User: The target is steroid delta-isomerase from Paenibacillus: MPQEQVIKAAMQQYIDRFNMDNAEQLLSMFAENATVEDPVGKTPLSGKAAIEAFYRQVMNGNTRIKLDGPIRGSHGDSGAMCLSIETKTEEKHLLIHVIEVMTFNELGQIASMKAYWGPSDME

The starting minibinder is: MMTPKELFNKLIKVADKKGFSDREILELYYFYIYAFVDLRLKYGKDSEELDKAKKSILKKLIEFIENQ

The predicted pose of the binder on its target:
């Protein structure tokens, strides 16, 4: 089980790699059999191929993640964070308020990610 | 001939002109993301079949919205 400080550093690194549009380095953070559920309620993406397809679509130069307070650890293998995810196009500035919860395996890789947001969390 | 990225940008522009709210445009954006996840898994990355399927879906959506 990774130390809490390792989990918090990894979650910050996820944000940094996303914002740099560094898809290869972002994807390297995931376990081979990881899951991503974004938003929670949609069928989870399972395995690195599906997760890669998802992140390569969302990491398009127009989307940025802003951390809305300190990353929270746990007494286990998990961390949680409040995010603002902003997409800017020529016509629109779109914003989603999200809570992301991640779990980590013994190697410090992301084992699961769940993104909590609903229709009322979009602006 | 337009790329899938260019067609997607046109879709958002047309939706905005037709009075779609920011919420509705973002829902279109996520629909597109997940549609393309499914297509990439089906056809494989960098395939001509994937590129053609992406363009076909986007063109049909643009045409549908423009005719509303």
């Amino acid at each position: 089980m990774p130390q809490e400080q390792v989990i918090k550093a990894a979650m910050q690194q996820y944000i940094d790699r996303f914002n740099m549009d560094n898809a290869e380095q972002l994807l390297s953070m995931f376990a081979e059999n990881a899951t991503v559920e974004d938003p929670v309620g949609k069928t989870p993406l399972s395995g690195k191929a599906a997760i890669e397809a998802f992140y390569r679509q969302v990491m398009n130069g127009n989307t940025r993640i802003k951390l809305d307070g300190p990353i929270r650890g746990s007494h286990g293998d998990s961390g949680a964070m409040c995010l603002s995810i902003e997409t800017k196009t020529e016509e629109k500035h779109l914003l989603i308020h999200v809570i992301e919860v991640m779990t980590f395996n013994e190697l410090g890789q992301i084992a699961s990610m769940k993104a909590y947001w609903g229709p009322s969390d979009m602006e | 001939m337009m790329t899938p990225k260019e067609l997607f940008n046109k879709l958002i522009k047309v939706a905005d002109k037709k009075g779609f709210s920011d919420r509705e445009i973002l829902e279109l954006y996520y629909f597109y993301i997940y549609a393309f996840v499914d297509l990439r898994l089906k056809y494989g990355k960098d395939s001509e079949e994937l590129d053609k399927a992406k363009k076909s879906i986007l063109k049909k959506l643009i045409e549908f919205i423009e005719n509303q």

All structures and outcomes here come from computation, not from experiment.

Tell me if the binder mutation Ile33→Ala compromises binding.

Reply: Yes, predicted binding is severely compromised. Ile33, on the binder's second helix, rests against the target's Phe54, Gln57 and Val58. With alanine, no reliable bound arrangement emerges, so a methyl group is probably too small to fill this largely nonpolar patch. The starting design remains the template, the best design so far.

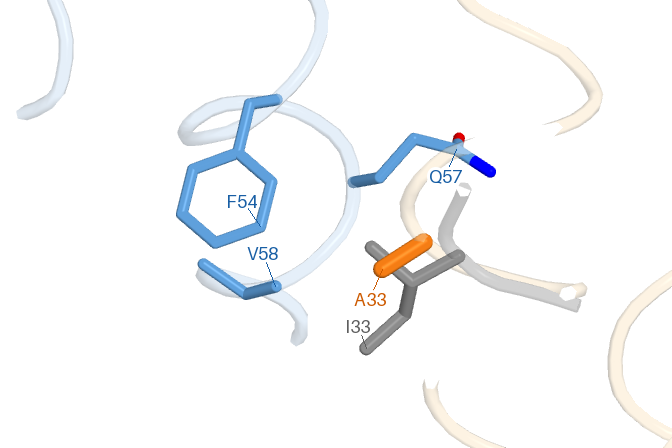
Ile33→Ala beside target Phe54, Gln57 and Val58, with the old side chain gray, the new one orange and target residues blue. Only one of the repeated predictions is pictured each time, with dashes for its possible hydrogen bonds; only those that persist from model to model count as bonds in the text.

User: Suppose someone swaps in Asp16→Met. Is that an upgrade for binding?

Reply: No, the prediction is more of a wash. Asp16, on the binder's first helix, forms a salt bridge with target Lys92. Methionine gives that up but lies against target Glu91 and Lys92, while binder Leu26 reaches target Trp117. The added packing may offset the lost charge pair. The template is unchanged.

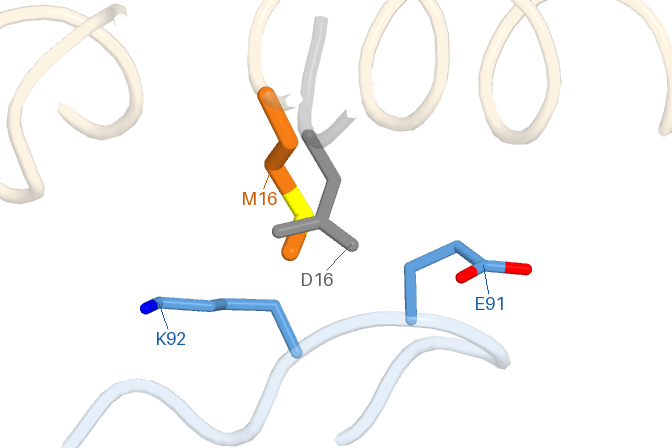
Asp16→Met beside target Glu91 and Lys92.

User: Does the Phe36→Gly variant lose affinity for the target?

Reply: No, it gains predicted affinity and becomes the template. Phe36, on the second helix, leans on target Gln57, which glycine only grazes. Binder Tyr32 gains a backbone hydrogen bond to Gln57, suggesting that removing the ring lets the helix settle closer. Binder Ile12 also meets target Lys92, although salt bridges to target Glu91 and Glu52 disappear.

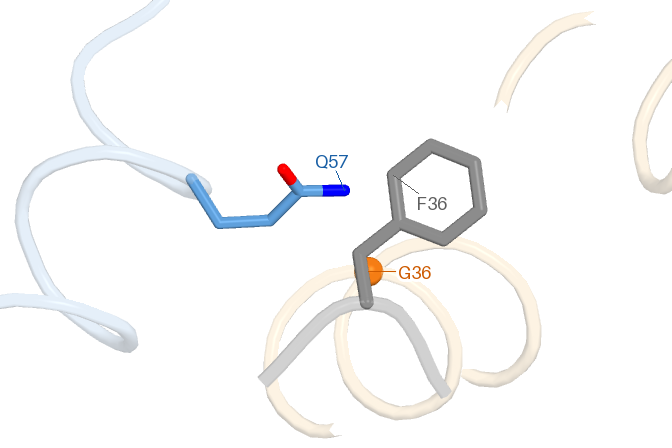
Phe36→Gly next to target Gln57.

User: Does Ile33→Arg impair binding to the target?

Reply: Yes, modelled binding is impaired. In this template, Ile33 touches target Gln57 and Val58, and arginine keeps only Val58. Binder Tyr32 loses its backbone hydrogen bond, and binder Tyr34 leaves target Phe54. A long, charged side chain seems poorly suited to this nonpolar spot, so isoleucine stays.

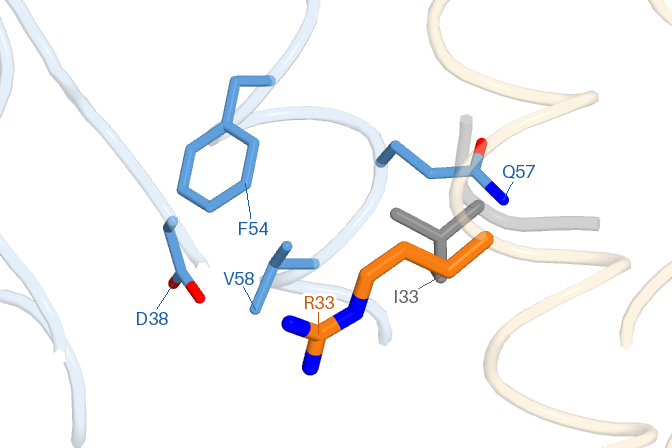
Ile33→Arg with target Asp38, Phe54, Gln57 and Val58.

User: True or false: Val37→Lys boosts the binder's affinity.

Reply: False; predicted affinity falls sharply. Val37, on the second helix, sits against target Ala53 and Phe54. The lysine variant cannot be placed on the target with confidence, leaving no new contacts to interpret. Its length and the cost of burying a charge are plausible causes. The template keeps valine.

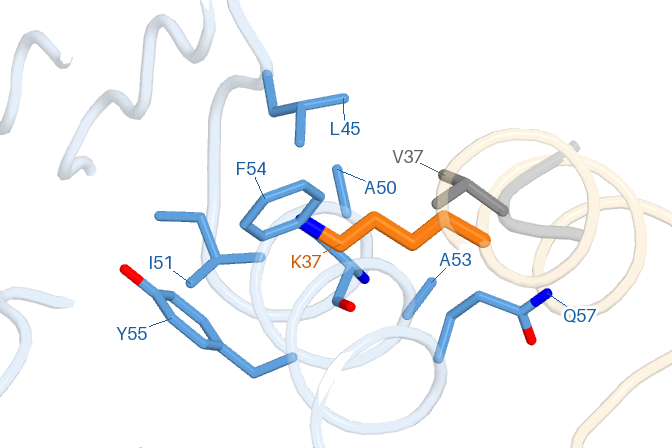
Val37→Lys laid onto the template's pose, with target residues including Leu45, Ala50, Ala53 and Phe54.

User: Tell me if Asp22→Asn compromises binding.

Reply: It doesn't; it greatly strengthens predicted binding and is carried forward. Asp22, early in the second helix, makes a salt bridge with target Lys92 and touches target Leu94. Asparagine keeps Leu94, hydrogen-bonds to Lys92 and adds contact with target Glu123. A neutral amide can probably engage the lysine without being repelled by the nearby glutamate.

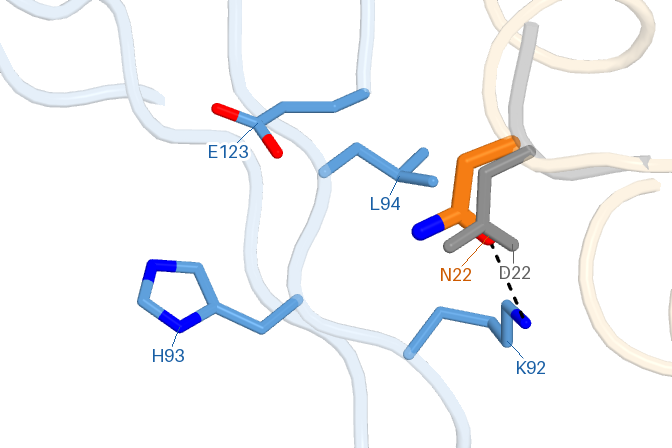
Asp22→Asn among target Lys92, His93, Leu94 and Glu123.

User: Suppose the next round brings in Arg40→Gln. Is that an upgrade?

Reply: Yes, a predicted upgrade, and it joins the template. Arg40, on the second helix, contacts the target's Ala53 and Arg56 and hydrogen-bonds to its Gln57. Glutamine retains only Ala53, but binder Tyr32 gains packing against Gln57 and binder Ile33 a backbone hydrogen bond to it. Removing a positive charge beside Arg56 likely relieves repulsion.

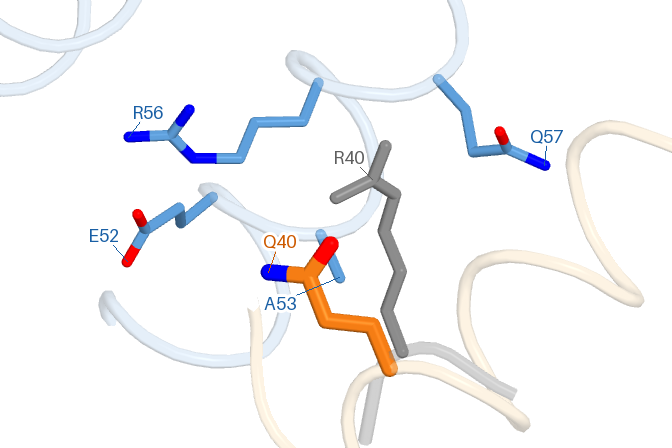
Arg40→Gln facing target Glu52, Ala53, Arg56 and Gln57.

User: Does the Tyr32→Thr variant lose affinity?

Reply: Yes, computed affinity is lost. Tyr32, on the second helix, holds target Gln57 through packing and a backbone hydrogen bond. Threonine makes no lasting contact, and binder Ile33 loses its own bond to Gln57. The short, branched side chain may lack the reach, and it is generally less suited to a helix. Tyrosine is retained.

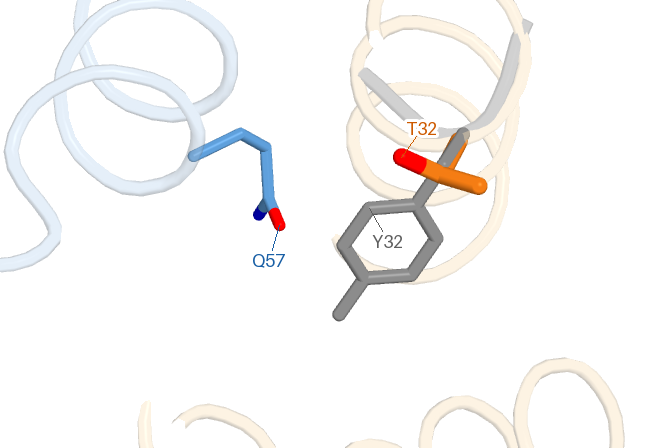
Tyr32→Thr near target Gln57.

User: Does Val37→Ala impair binding?

Reply: No; predicted binding is left intact. Alanine keeps target Ala53 but loses target Phe54. Binder Gln40 and Leu41 add contacts along that target helix, while others lapse, including binder Tyr30 against target Trp117. These shifts may cancel out, and with no clear gain the template keeps valine.

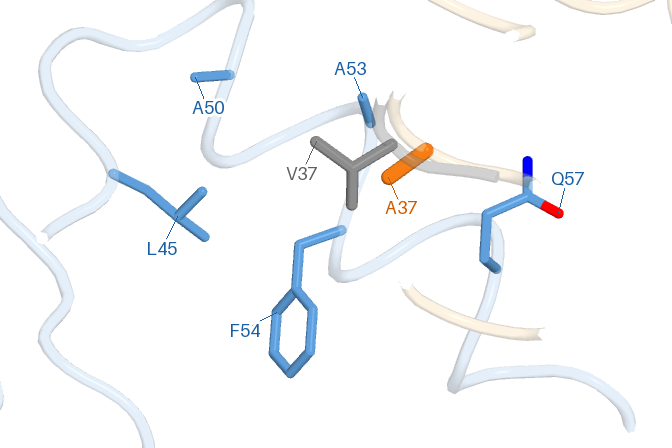
Val37→Ala with target Leu45, Ala50, Ala53, Phe54 and Gln57.

User: True or false: Asn22→His boosts affinity.

Reply: False; expected affinity goes down. Histidine preserves the hydrogen bond to target Lys92 and the contacts with target Leu94 and Glu123. However, it lacks the hydrogen bond that asparagine makes to the backbone of target His93 in this template. The compact amide probably fits this strand better, and it stays.

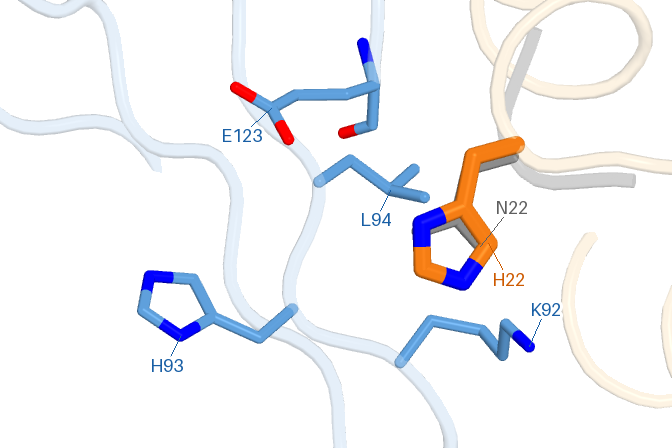
Asn22→His among target Lys92, His93, Leu94 and Glu123.

User: Tell me if Leu41→Phe compromises binding.

Reply: Yes, binding is predicted to suffer. From the second helix, either side chain covers target Ala49 and Ala50, so the ring finds no new partner. Meanwhile binder Tyr32 lets go of target Gln57, and binder Ile25 of target Lys92. The extra bulk may shift the whole helix. Leucine remains.

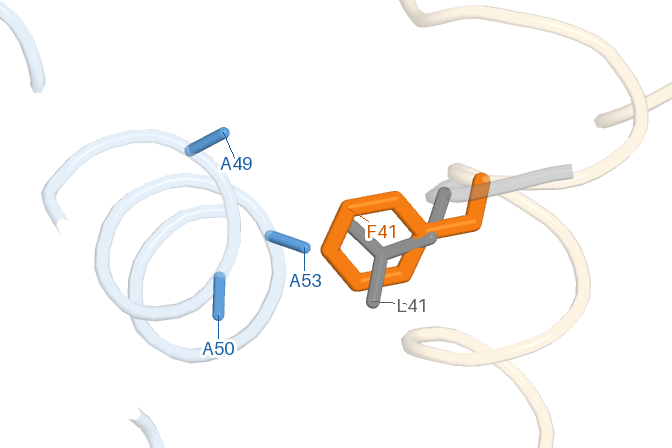
Leu41→Phe opposite target Ala49, Ala50 and Ala53.

User: Suppose someone swaps in Ile33→Glu. Is that an upgrade?

Reply: No, it is a large predicted downgrade, and the template stands. Glutamate touches target Gln57 and Val58 but loses isoleucine's contact with target Phe54 and its backbone hydrogen bond to Gln57. Binder Tyr32 also disengages. Together with alanine and arginine, this suggests that the position needs both hydrophobicity and enough bulk.

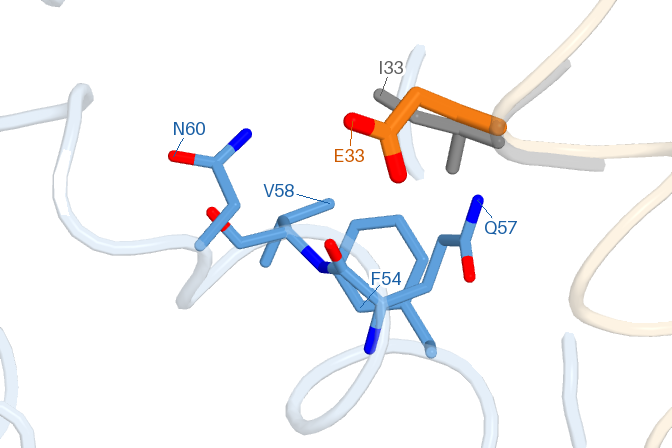
Ile33→Glu beside target Phe54, Gln57, Val58 and Asn60.

User: Does the Asp16→Leu variant lose affinity?

Reply: Yes, it loses modelled affinity and is set aside. Leucine still meets target Glu91 and Lys92 but cannot form the salt bridge, and binder Ile12 and Ile25 both slip off Lys92. Methionine is tolerated without that bridge in the starting design, so leucine's branched shape or the changed template may matter too.

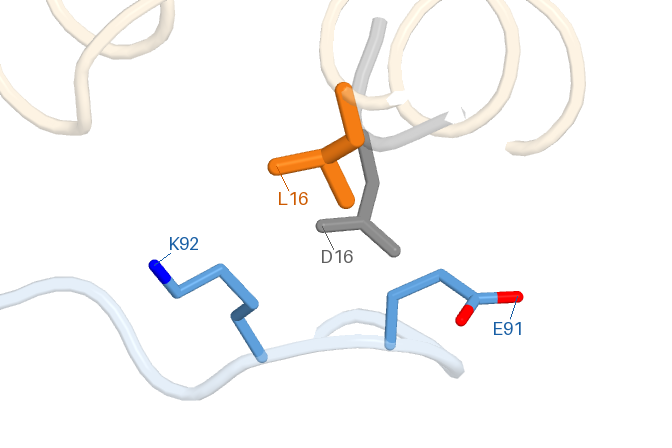
Asp16→Leu beside target Glu91 and Lys92.

User: Does Val37→Trp impair binding?

Reply: Yes, predicted binding is badly impaired. Tryptophan keeps the target's Ala53 and Phe54, reaches its Leu45 and hydrogen-bonds to the backbone of its Ala50. Yet binder Asn9, Ile25 and Tyr32 lose interactions with target Asn62, Lys92 and Gln57, respectively. The large ring may win local contacts by displacing the rest of the binder. Valine stays.

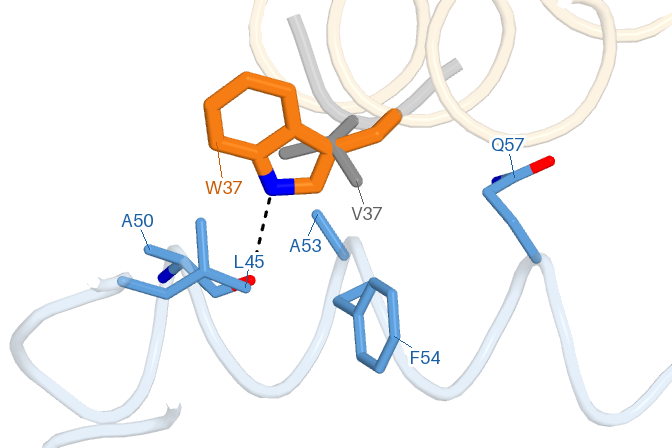
Val37→Trp with target Leu45, Ala50, Ala53, Phe54 and Gln57.

User: True or false: Asn9→Leu/Asp16→Asn/Tyr29→Ile boosts affinity.

Reply: True, predicted affinity goes up, and all three enter the template. On the first helix, Leu9 trades a hydrogen bond to target Asn62 for packing against target Thr89. Asn16 still touches target Glu91 and Lys92, with a hydrogen bond replacing the salt bridge. On the second helix, Ile29 gives up tyrosine's hydrogen bonds to target Asn60 and Thr63 and just brushes target Leu94, while binder Phe8 gains contact with Asn60. This round cannot show which mutation is responsible.

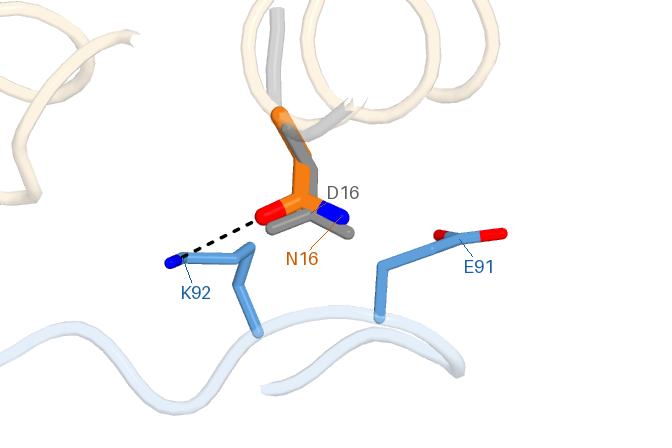
Asp16→Asn beside target Glu91 and Lys92.

User: Tell me if Val37→Ala compromises binding in this template.

Reply: No, computed binding is again about level. Alanine loses target Phe54 and keeps target Ala53, which binder Leu41 now also touches. Binder Tyr32 and Ile33 lose their backbone hydrogen bonds to target Gln57, while binder Gln40 gains a hydrogen bond to it, perhaps in compensation. The template is unchanged.

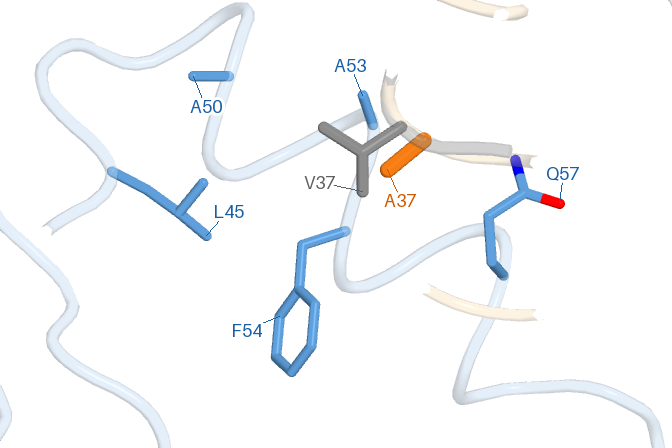
Val37→Ala near target Leu45, Ala50, Ala53, Phe54 and Gln57.

User: Suppose someone swaps in Gly36→Tyr. Is that an upgrade?

Reply: No, a steep downgrade is predicted. Tyrosine presses against target Gln57, which glycine scarcely reaches. Binder Tyr32 and Ile33 lose their backbone hydrogen bonds to Gln57, though Tyr32 forms a different hydrogen bond to it. Val37→Ala loses the same bonds at little cost, so crowding by the ring is the likelier cause, as with phenylalanine here. Glycine stays.

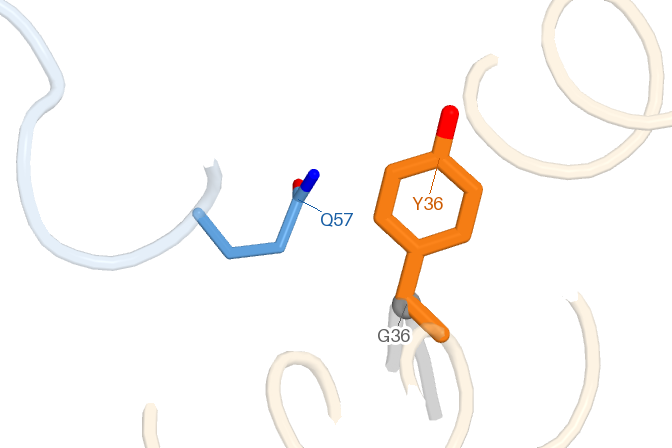
Gly36→Tyr next to target Gln57.

User: Which design comes out best overall?

Reply: The one carrying Asn9→Leu/Asp16→Asn/Asp22→Asn/Tyr29→Ile/Phe36→Gly/Arg40→Gln. It is predicted to bind far better than the starting design, with a confidently modelled interface.

Its sequence is: MMTPKELFLKLIKVANKKGFSNREILELIYFYIYAGVDLQLKYGKDSEELDKAKKSILKKLIEFIENQ

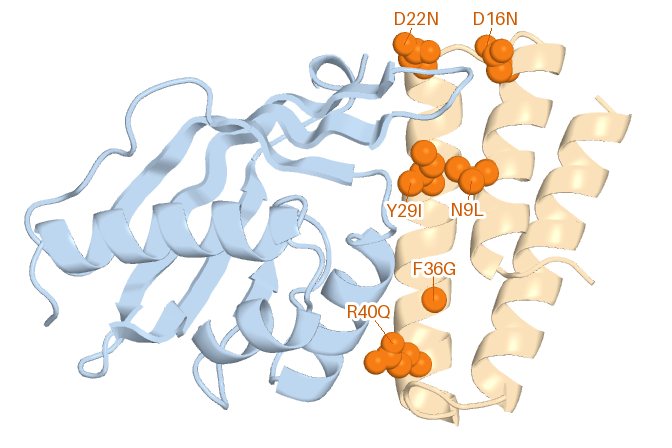
The whole final complex, with the target pale blue, the binder pale orange and the side chains that differ from the start as orange spheres.

User: What does this target want from a binder?

Reply: The predictions favor a largely hydrophobic face on the binder's second helix. Binder Ile33, Val37 and Leu41 follow the target helix from Ala49 to Val58. Position 33 does best with isoleucine, 37 with a small nonpolar residue such as valine or alanine, and 41 with leucine over phenylalanine. Around target Gln57, they favor glycine at binder position 36 and tyrosine at 32. Binder Leu26, Tyr30 and Tyr34 extend the face over target Leu94, Ile96, Trp117 and Phe54, though no round tests them.

At the polar edges, the predictions favor neutral amides: asparagine at binder position 22, between target Lys92 and Glu123, and glutamine at 40, near target Arg56. Binder Leu9, Asn16 and Ile29 are supported only as a group.

The changes they disfavor most are alanine or glutamate at binder position 33, lysine or tryptophan at 37, and tyrosine at 36. They also count against arginine at 33, threonine at 32, histidine at 22 and leucine at 16.